# A nanobody against a Sphingobium phage head-tail adaptor

The starting design is a 118-residue nanobody modelled against a putative phage head-tail adaptor from Sphingobium.

Target sequence: MAFQPLRAGDLRTRIRIEVEGRVSNGQGGWTTAWSPVAVIWAKKVPLRGDEITRDSIQRAVSVTRFVIRHRSDVTAKHRIVEVKQVGEAYEVIGGPWNIRRIDDPYGRRDRLELDCEWQAGLG

Starting nanobody: QVQLQESGGGLVQAGGSLRLSCAGSGRTDSIFFMAWFRQAPGKEREFVSSIYWDKGDKVYRDSVKGRFTIARDNAANAVYLQMNSLKPEDTAVYYCAALDYRSFQFYWGQGTQVTVSS

Numbering runs sequentially along each chain, without an antibody scheme. The binder's CDR3 lays Phe104 against target residues 45–47 and 63–65, while CDR2 meets target Arg100 and Glu117. Binder Phe32 and Phe33, in CDR1, touch target Val63 and Val61 respectively, and framework aromatics cover the helix bearing target Ile57 and Ala60.

Every structure and effect here is computed rather than measured. Each design makes substitutions in the template, the best binder so far, and is compared with it.

## CDR2 and CDR3

If p.Tyr52Phe and p.Leu99Tyr were made, would binding suffer?

Prediction: Yes, and the binder cannot be placed reliably. Phe52 lacks the hydroxyl available for binder Tyr52's hydrogen bond to target Glu117, while Tyr99 adds bulk where leucine meets target Leu47 and Val63. Either could be responsible.

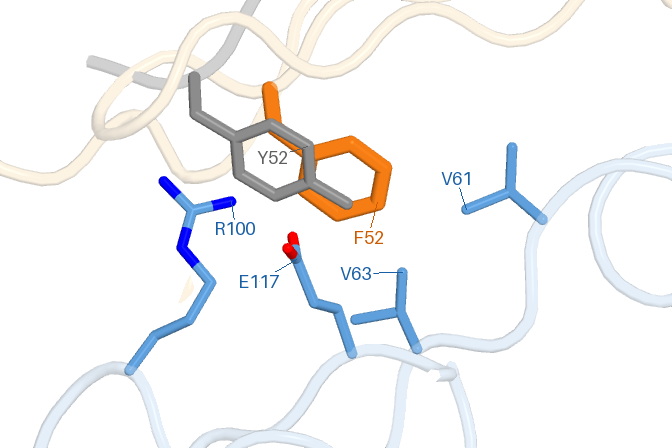
Binder p.Tyr52Phe near target Arg100 and Glu117, with the old side chain gray, the new one orange and target residues blue. Here and below, any dashes link polar atoms that lie close in one sampled model; the discussion ignores those that don't recur across predictions.

What would you expect p.Arg102Asp with p.Phe104Glu to do to binding?

Prediction: Probably weaken it greatly, with no dependable pose. Binder Arg102 only grazes target Arg65, but Phe104 lies against target Val45, Pro46, Leu47 and Val63. A carboxylate plausibly suits that nonpolar patch poorly, though the charge reversal at 102 may contribute.

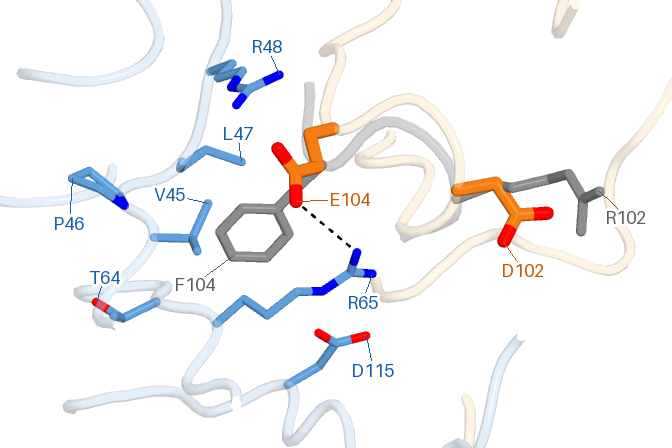
Binder p.Phe104Glu and p.Arg102Asp, with target Leu47, Arg48 and Arg65.

Does the p.Tyr52Asn, p.Phe104Gln design bind more tightly than the template?

Prediction: No, about as tightly. Binder Asn52 still hydrogen-bonds to target Glu117, and Gln104 loses the ring's packing but keeps its backbone bond to target Arg48. The pose shifts, and new contacts with target Thr53, Ser56 and Ala60 may compensate.

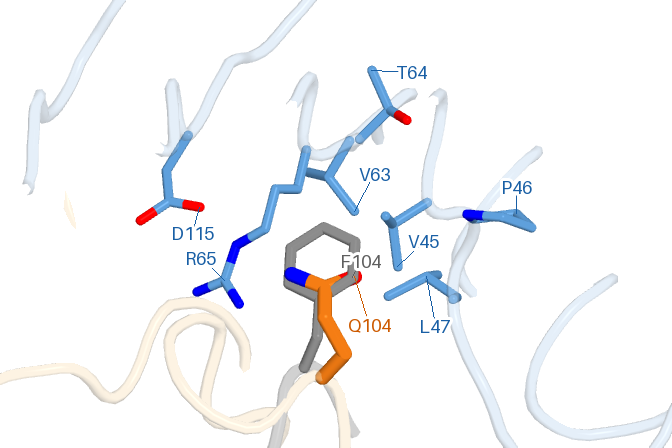
Binder p.Phe104Gln, with target Val45, Leu47 and Arg65.

Would binding suffer with p.Asp54Ser and p.Tyr101Ser?

Prediction: Yes, and the pose becomes uncertain. Serine cannot reproduce binder Asp54's salt bridge to target Arg100, and is probably too short to reach target Arg101 as binder Tyr101 does. The two effects cannot be separated.

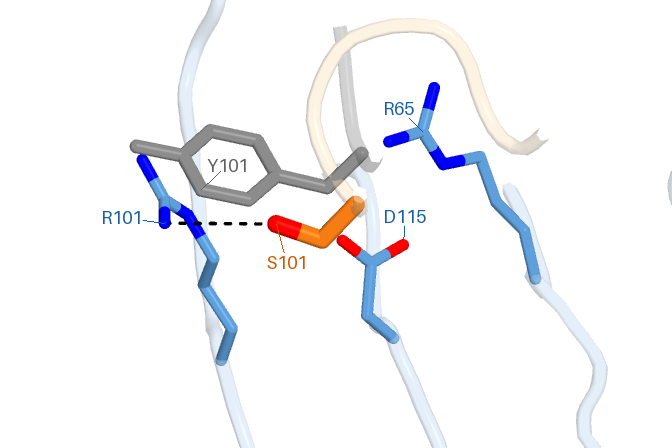
Binder p.Tyr101Ser, with target Arg65, Arg101 and Asp115.

## CDR3 and neighbouring CDR1

What should p.Phe32Leu with p.Phe104Tyr do to binding strength?

Prediction: Probably strengthen it. Binder Leu32 keeps contact with target Asp115 but gives up Val63 and Arg100. Tyr104 retains much of the ring's packing and the backbone bond to target Arg48, and adds a hydrogen bond to the backbone of target Arg65. That bond may help, although neither substitution is isolated. Both enter the template.

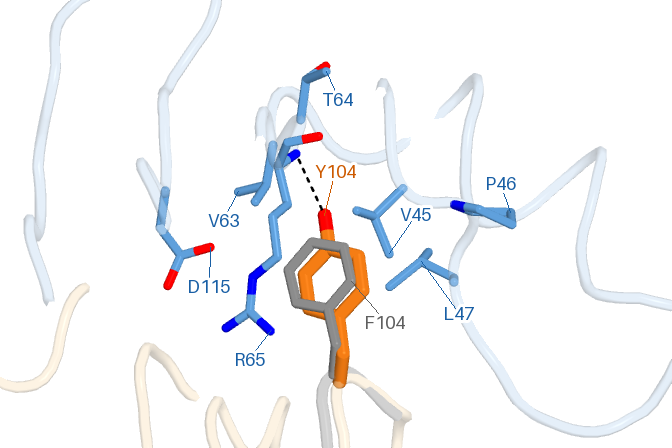
Binder p.Phe104Tyr, with target Pro46, Leu47 and Arg65.

Does the p.Tyr101Ser, p.Gln105Glu design bind more tightly?

Prediction: No, far less tightly, and without a settled pose. Binder position 101 loses the ring that touches target Arg101, and Gln105, which rests against target Arg48, becomes acidic. A glutamate beside an arginine looks attractive, so the old contacts do not readily explain the drop.

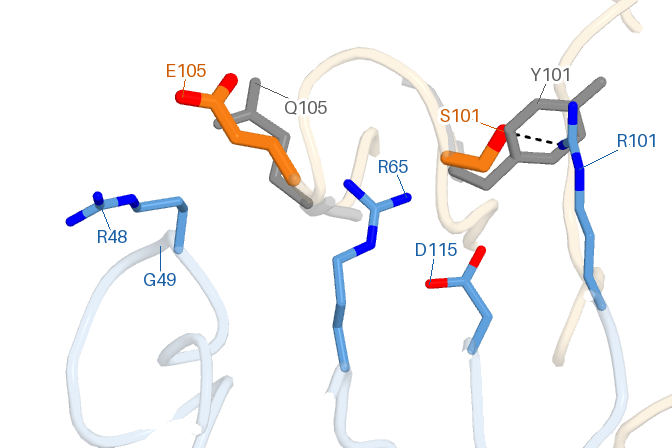
Binder p.Tyr101Ser and p.Gln105Glu, with target Arg48, Arg65 and Arg101.

If p.Leu32Val and p.Leu99Gly were made, would binding suffer?

Prediction: Yes, severely, leaving no trustworthy placement. Valine shortens the binder side chain touching target Asp115, and glycine removes the one touching target Leu47. Lost packing or a floppier CDR3 could be the cause.

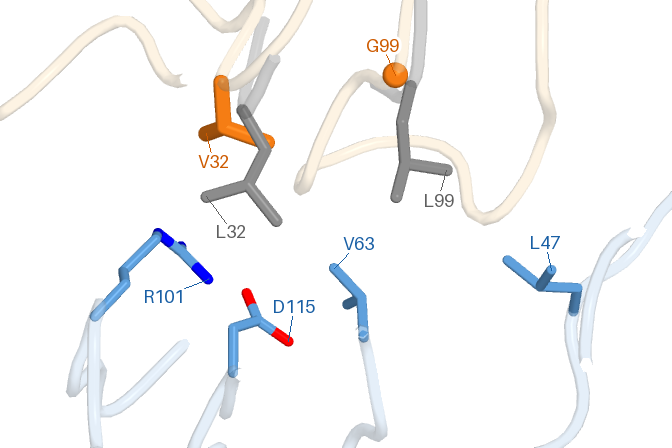
Binder p.Leu32Val and p.Leu99Gly laid onto the earlier design's pose, with target Leu47, Val63 and Asp115.

How would you expect p.Leu99Val with p.Tyr104Glu to affect binding?

Prediction: Probably weaken it greatly, with the pose unresolved. Binder Leu99 and Tyr104 both contact target Leu47, and this design shortens one and charges the other. Glu104 again accompanies a large loss, though again with a second substitution.

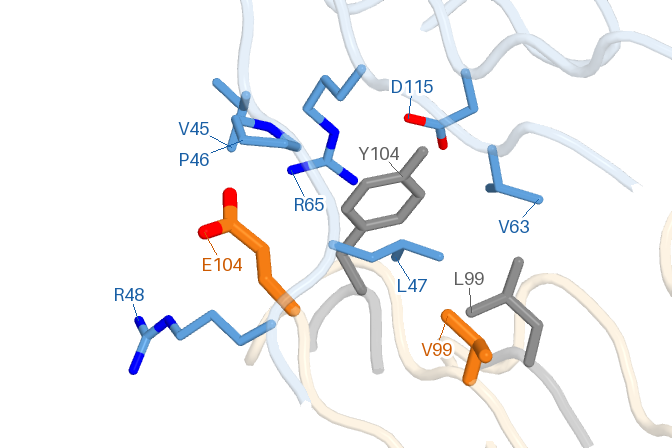
Binder p.Tyr104Glu and p.Leu99Val, with target Val45, Leu47 and Arg65.

## The target's strands and helix

Does the p.Tyr52Trp design bind more tightly than the template?

Prediction: Yes, much more tightly. Binder Trp52 keeps tyrosine's contacts with target Arg100 and Glu117 and extends to Val63, while binder Leu32 gains target Arg101. The broader indole probably covers this strand surface more fully. Trp52 is carried forward.

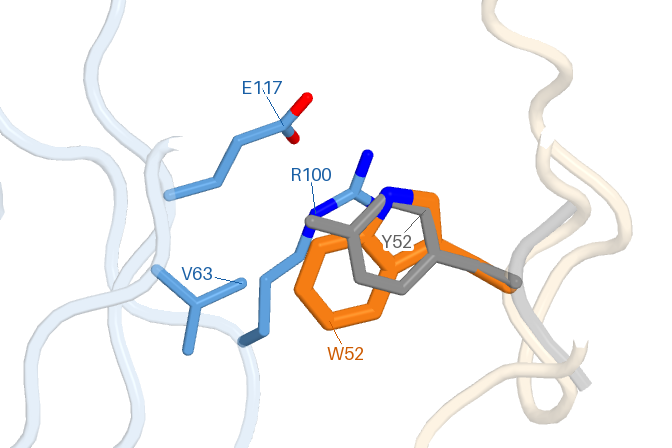
Binder p.Tyr52Trp, with target Val63, Arg100 and Glu117.

Would p.Phe106Glu make binding suffer?

Prediction: Yes, badly. Binder Phe106 nestles among target Leu47, Ile57 and Val61. Glu106 instead forms a salt bridge with target Arg48 and hydrogen bonds to Ser56 and the Ile57 backbone. The pose shifts, and binder Phe33 and Trp52 leave target Val63. The polar gains apparently cannot replace the hydrophobic fit.

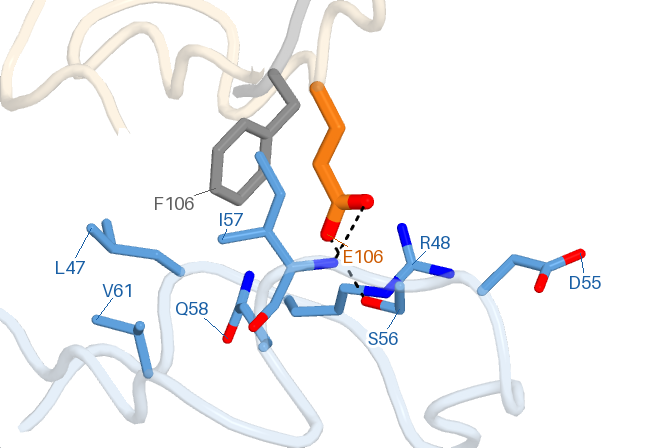
Binder p.Phe106Glu, with target Leu47, Arg48, Ser56, Ile57 and Val61.

What would p.Asp57Gln with p.Tyr104Ile do to binding?

Prediction: Probably weaken it greatly, and no clear pose emerges. Binder Gln57 lacks the charge for aspartate's salt bridge to target Arg100. Ile104 is hydrophobic, but has neither the flat ring nor the hydroxyl that reaches the target Arg65 backbone. Either loss may matter.

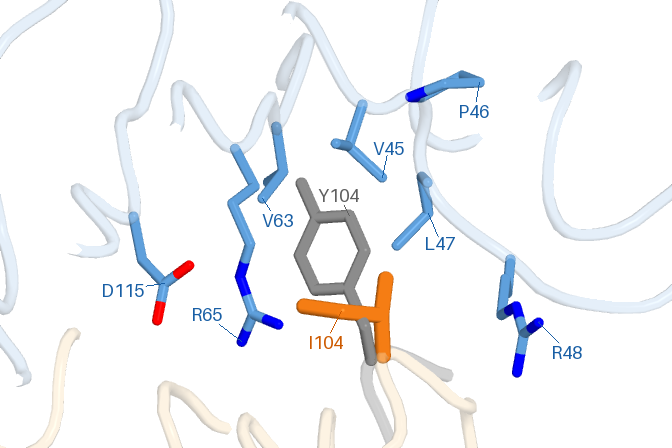
Binder p.Tyr104Ile, with target Pro46, Leu47 and Arg65.

## Around target Asp115 and Leu47

Does the p.Leu32Trp design bind more tightly?

Prediction: No, far less tightly. Binder Trp32 keeps target Asp115 and trades Arg101 for Val63 and Arg100, while binder Tyr104 gains a hydrogen bond to the target Thr64 backbone. These contacts do not explain the loss, though Trp32 might crowd the surface binder Trp52 already uses.

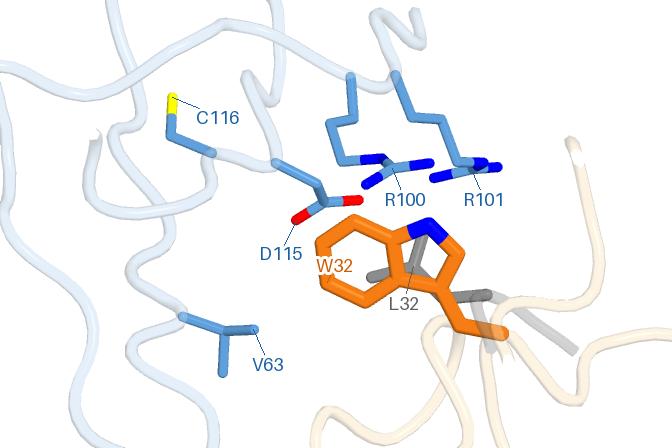
Binder p.Leu32Trp, with target Val63, Arg100, Arg101 and Asp115.

If p.Leu32Tyr and p.Tyr104Phe were made, would binding suffer?

Prediction: Yes, greatly. Binder Tyr32 keeps leucine's contacts and adds a hydrogen bond to target Asp115. Phe104 regains target Val63 and Thr64 but loses the bond to the Arg65 backbone, and binder Leu99 leaves target Leu47. The result fits a preference for Leu32 with Tyr104, without showing which matters more.

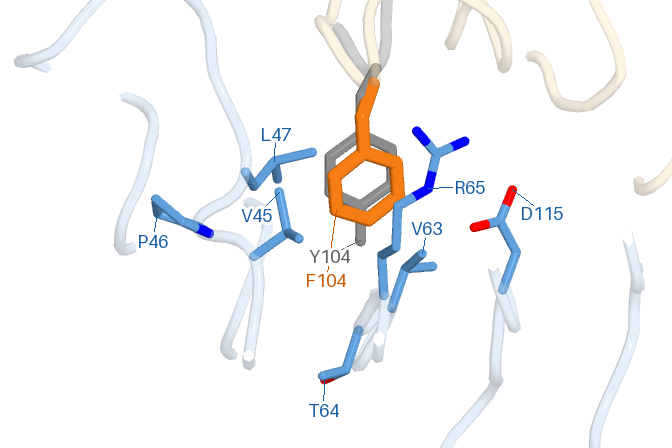
Binder p.Tyr104Phe, with target Val63, Thr64 and Arg65.

What would you expect from p.Tyr101Asp?

Prediction: Probably weaker binding. Binder Asp101 keeps its backbone bond to target Arg65 and forms salt bridges with target Arg65 and Arg101, but also sits near target Asp103 and Glu113. Repulsion may offset the gain, and binder Leu99 and Phe106 lose target Leu47 and Val61 respectively.

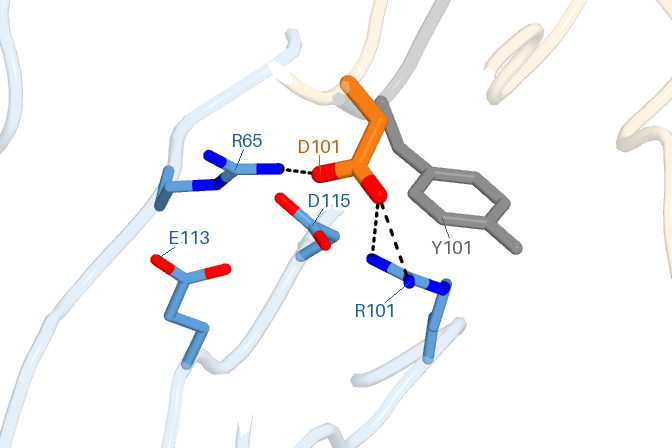
Binder p.Tyr101Asp, with target Arg65, Arg101 and Glu113.

Does the p.Leu32Val, p.Phe106Leu design bind more tightly?

Prediction: No, far less tightly, and its placement is unreliable. Both binder side chains shrink, one beside target Arg101 and Asp115, the other among target Leu47, Ile57 and Val61. Remaining hydrophobic is apparently not enough at one or both sites.

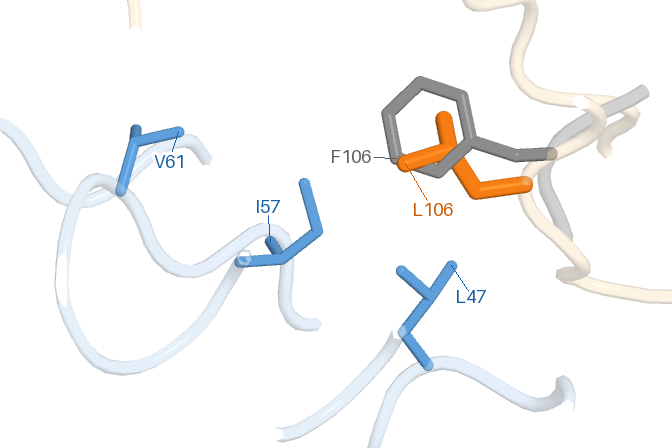
Binder p.Phe106Leu, with target Leu47, Ile57 and Val61.

## Around target Val61

Would binding suffer with p.Phe33Arg?

Prediction: Yes. Binder Phe33 touches target Val61 and Val63, whereas Arg33 keeps only Val61 and hydrogen-bonds to its backbone. Binder Trp52 also loses target Val63, and Leu99 loses target Leu47. A charged side chain seems ill suited beside these valines.

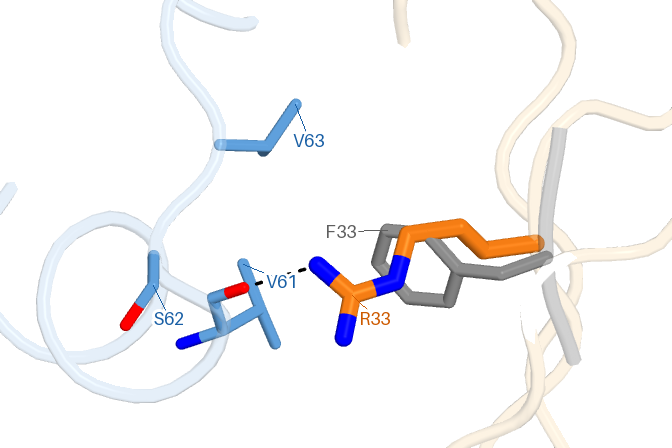
Binder p.Phe33Arg, with target Val61, Ser62 and Val63.

What should p.Phe33Leu with p.Tyr101Ser do to binding?

Prediction: Probably strengthen it. Binder Leu33 releases target Val61 but keeps Val63, and Ser101 releases target Arg101 but keeps the backbone bond to Arg65. Binder Trp52 now reaches target Asp115, and Gln105 reaches target Gly49, so smaller side chains may let the loops settle closer. Ser101 also appears in weaker designs, so the gain belongs to this pair in this setting. Both join the template.

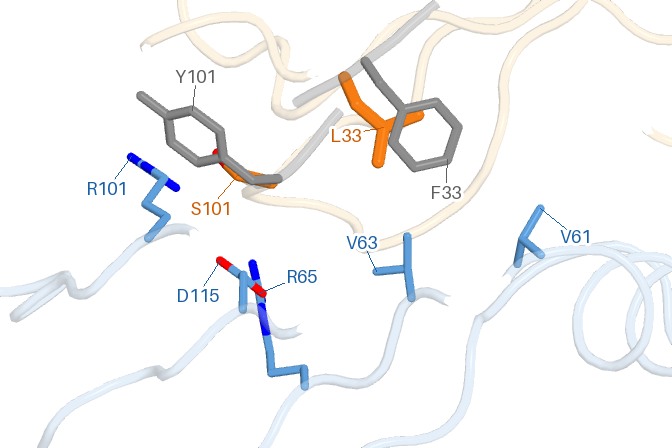
Binder p.Tyr101Ser and p.Phe33Leu, with target Val61, Val63, Arg65 and Arg101.

Does the p.Val59Asn, p.Phe106Val design bind more tightly?

Prediction: No, less tightly. Binder Asn59 swaps packing against target Glu117 for a hydrogen bond. Val106 keeps target Ile57 and gains Thr53 but loses Leu47 and Val61, while binder Gln105 leaves target Gly49. Underfilling that hydrophobic site is a plausible cause, though Asn59 may contribute.

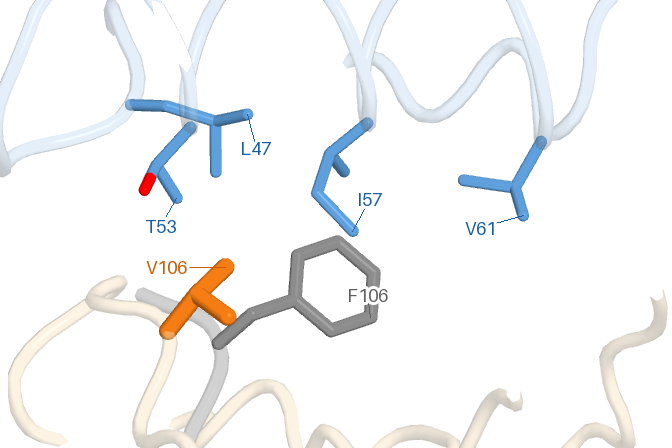
Binder p.Phe106Val, with target Leu47, Thr53, Ile57 and Val61.

## The whole interface

The best design carries p.Phe32Leu, p.Phe33Leu, p.Tyr52Trp, p.Tyr101Ser and p.Phe104Tyr. It is predicted to bind far better than the start, through a confidently modelled interface.

Final nanobody: QVQLQESGGGLVQAGGSLRLSCAGSGRTDSILLMAWFRQAPGKEREFVSSIWWDKGDKVYRDSVKGRFTIARDNAANAVYLQMNSLKPEDTAVYYCAALDSRSYQFYWGQGTQVTVSS

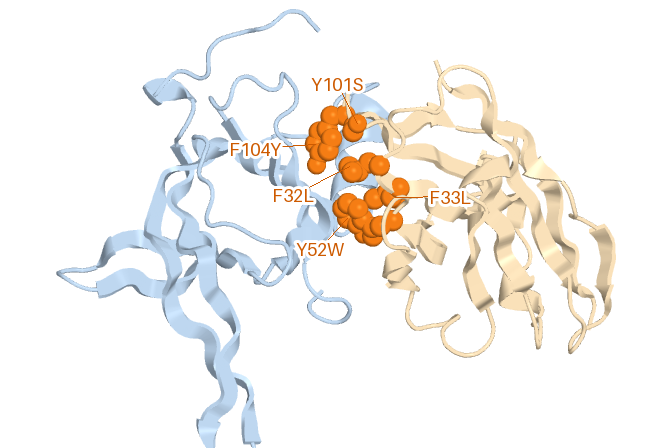
The final complex, with the target pale blue, the binder pale orange and side chains that differ from the start as orange spheres.

The predictions favor tryptophan at binder 52, spanning target Val63, Arg100 and Asp115 to Glu117, and phenylalanine at binder 106, among target Leu47, Ile57 and Val61. Single substitutions support both choices.

On evidence mostly from paired changes, they favor tyrosine at binder 104, bonded to the backbones of target Arg48 and Arg65, although glutamine is tolerated there in a shifted pose. They also favor leucine at binder 32 and 33, with serine at 101 acceptable alongside Leu33. Binder Asp57, paired with target Arg100, is worth keeping, as are Leu99 and the framework aromatics covering the target helix.

The predictions disfavor tryptophan at binder 32, arginine at 33, aspartate at 101 and glutamate at 106, and less certainly glutamate at 104 or smaller side chains at 106. On this target, a new salt bridge or hydrogen bond is not expected to pay if packing around Leu47, Val61 and Val63 is lost in exchange.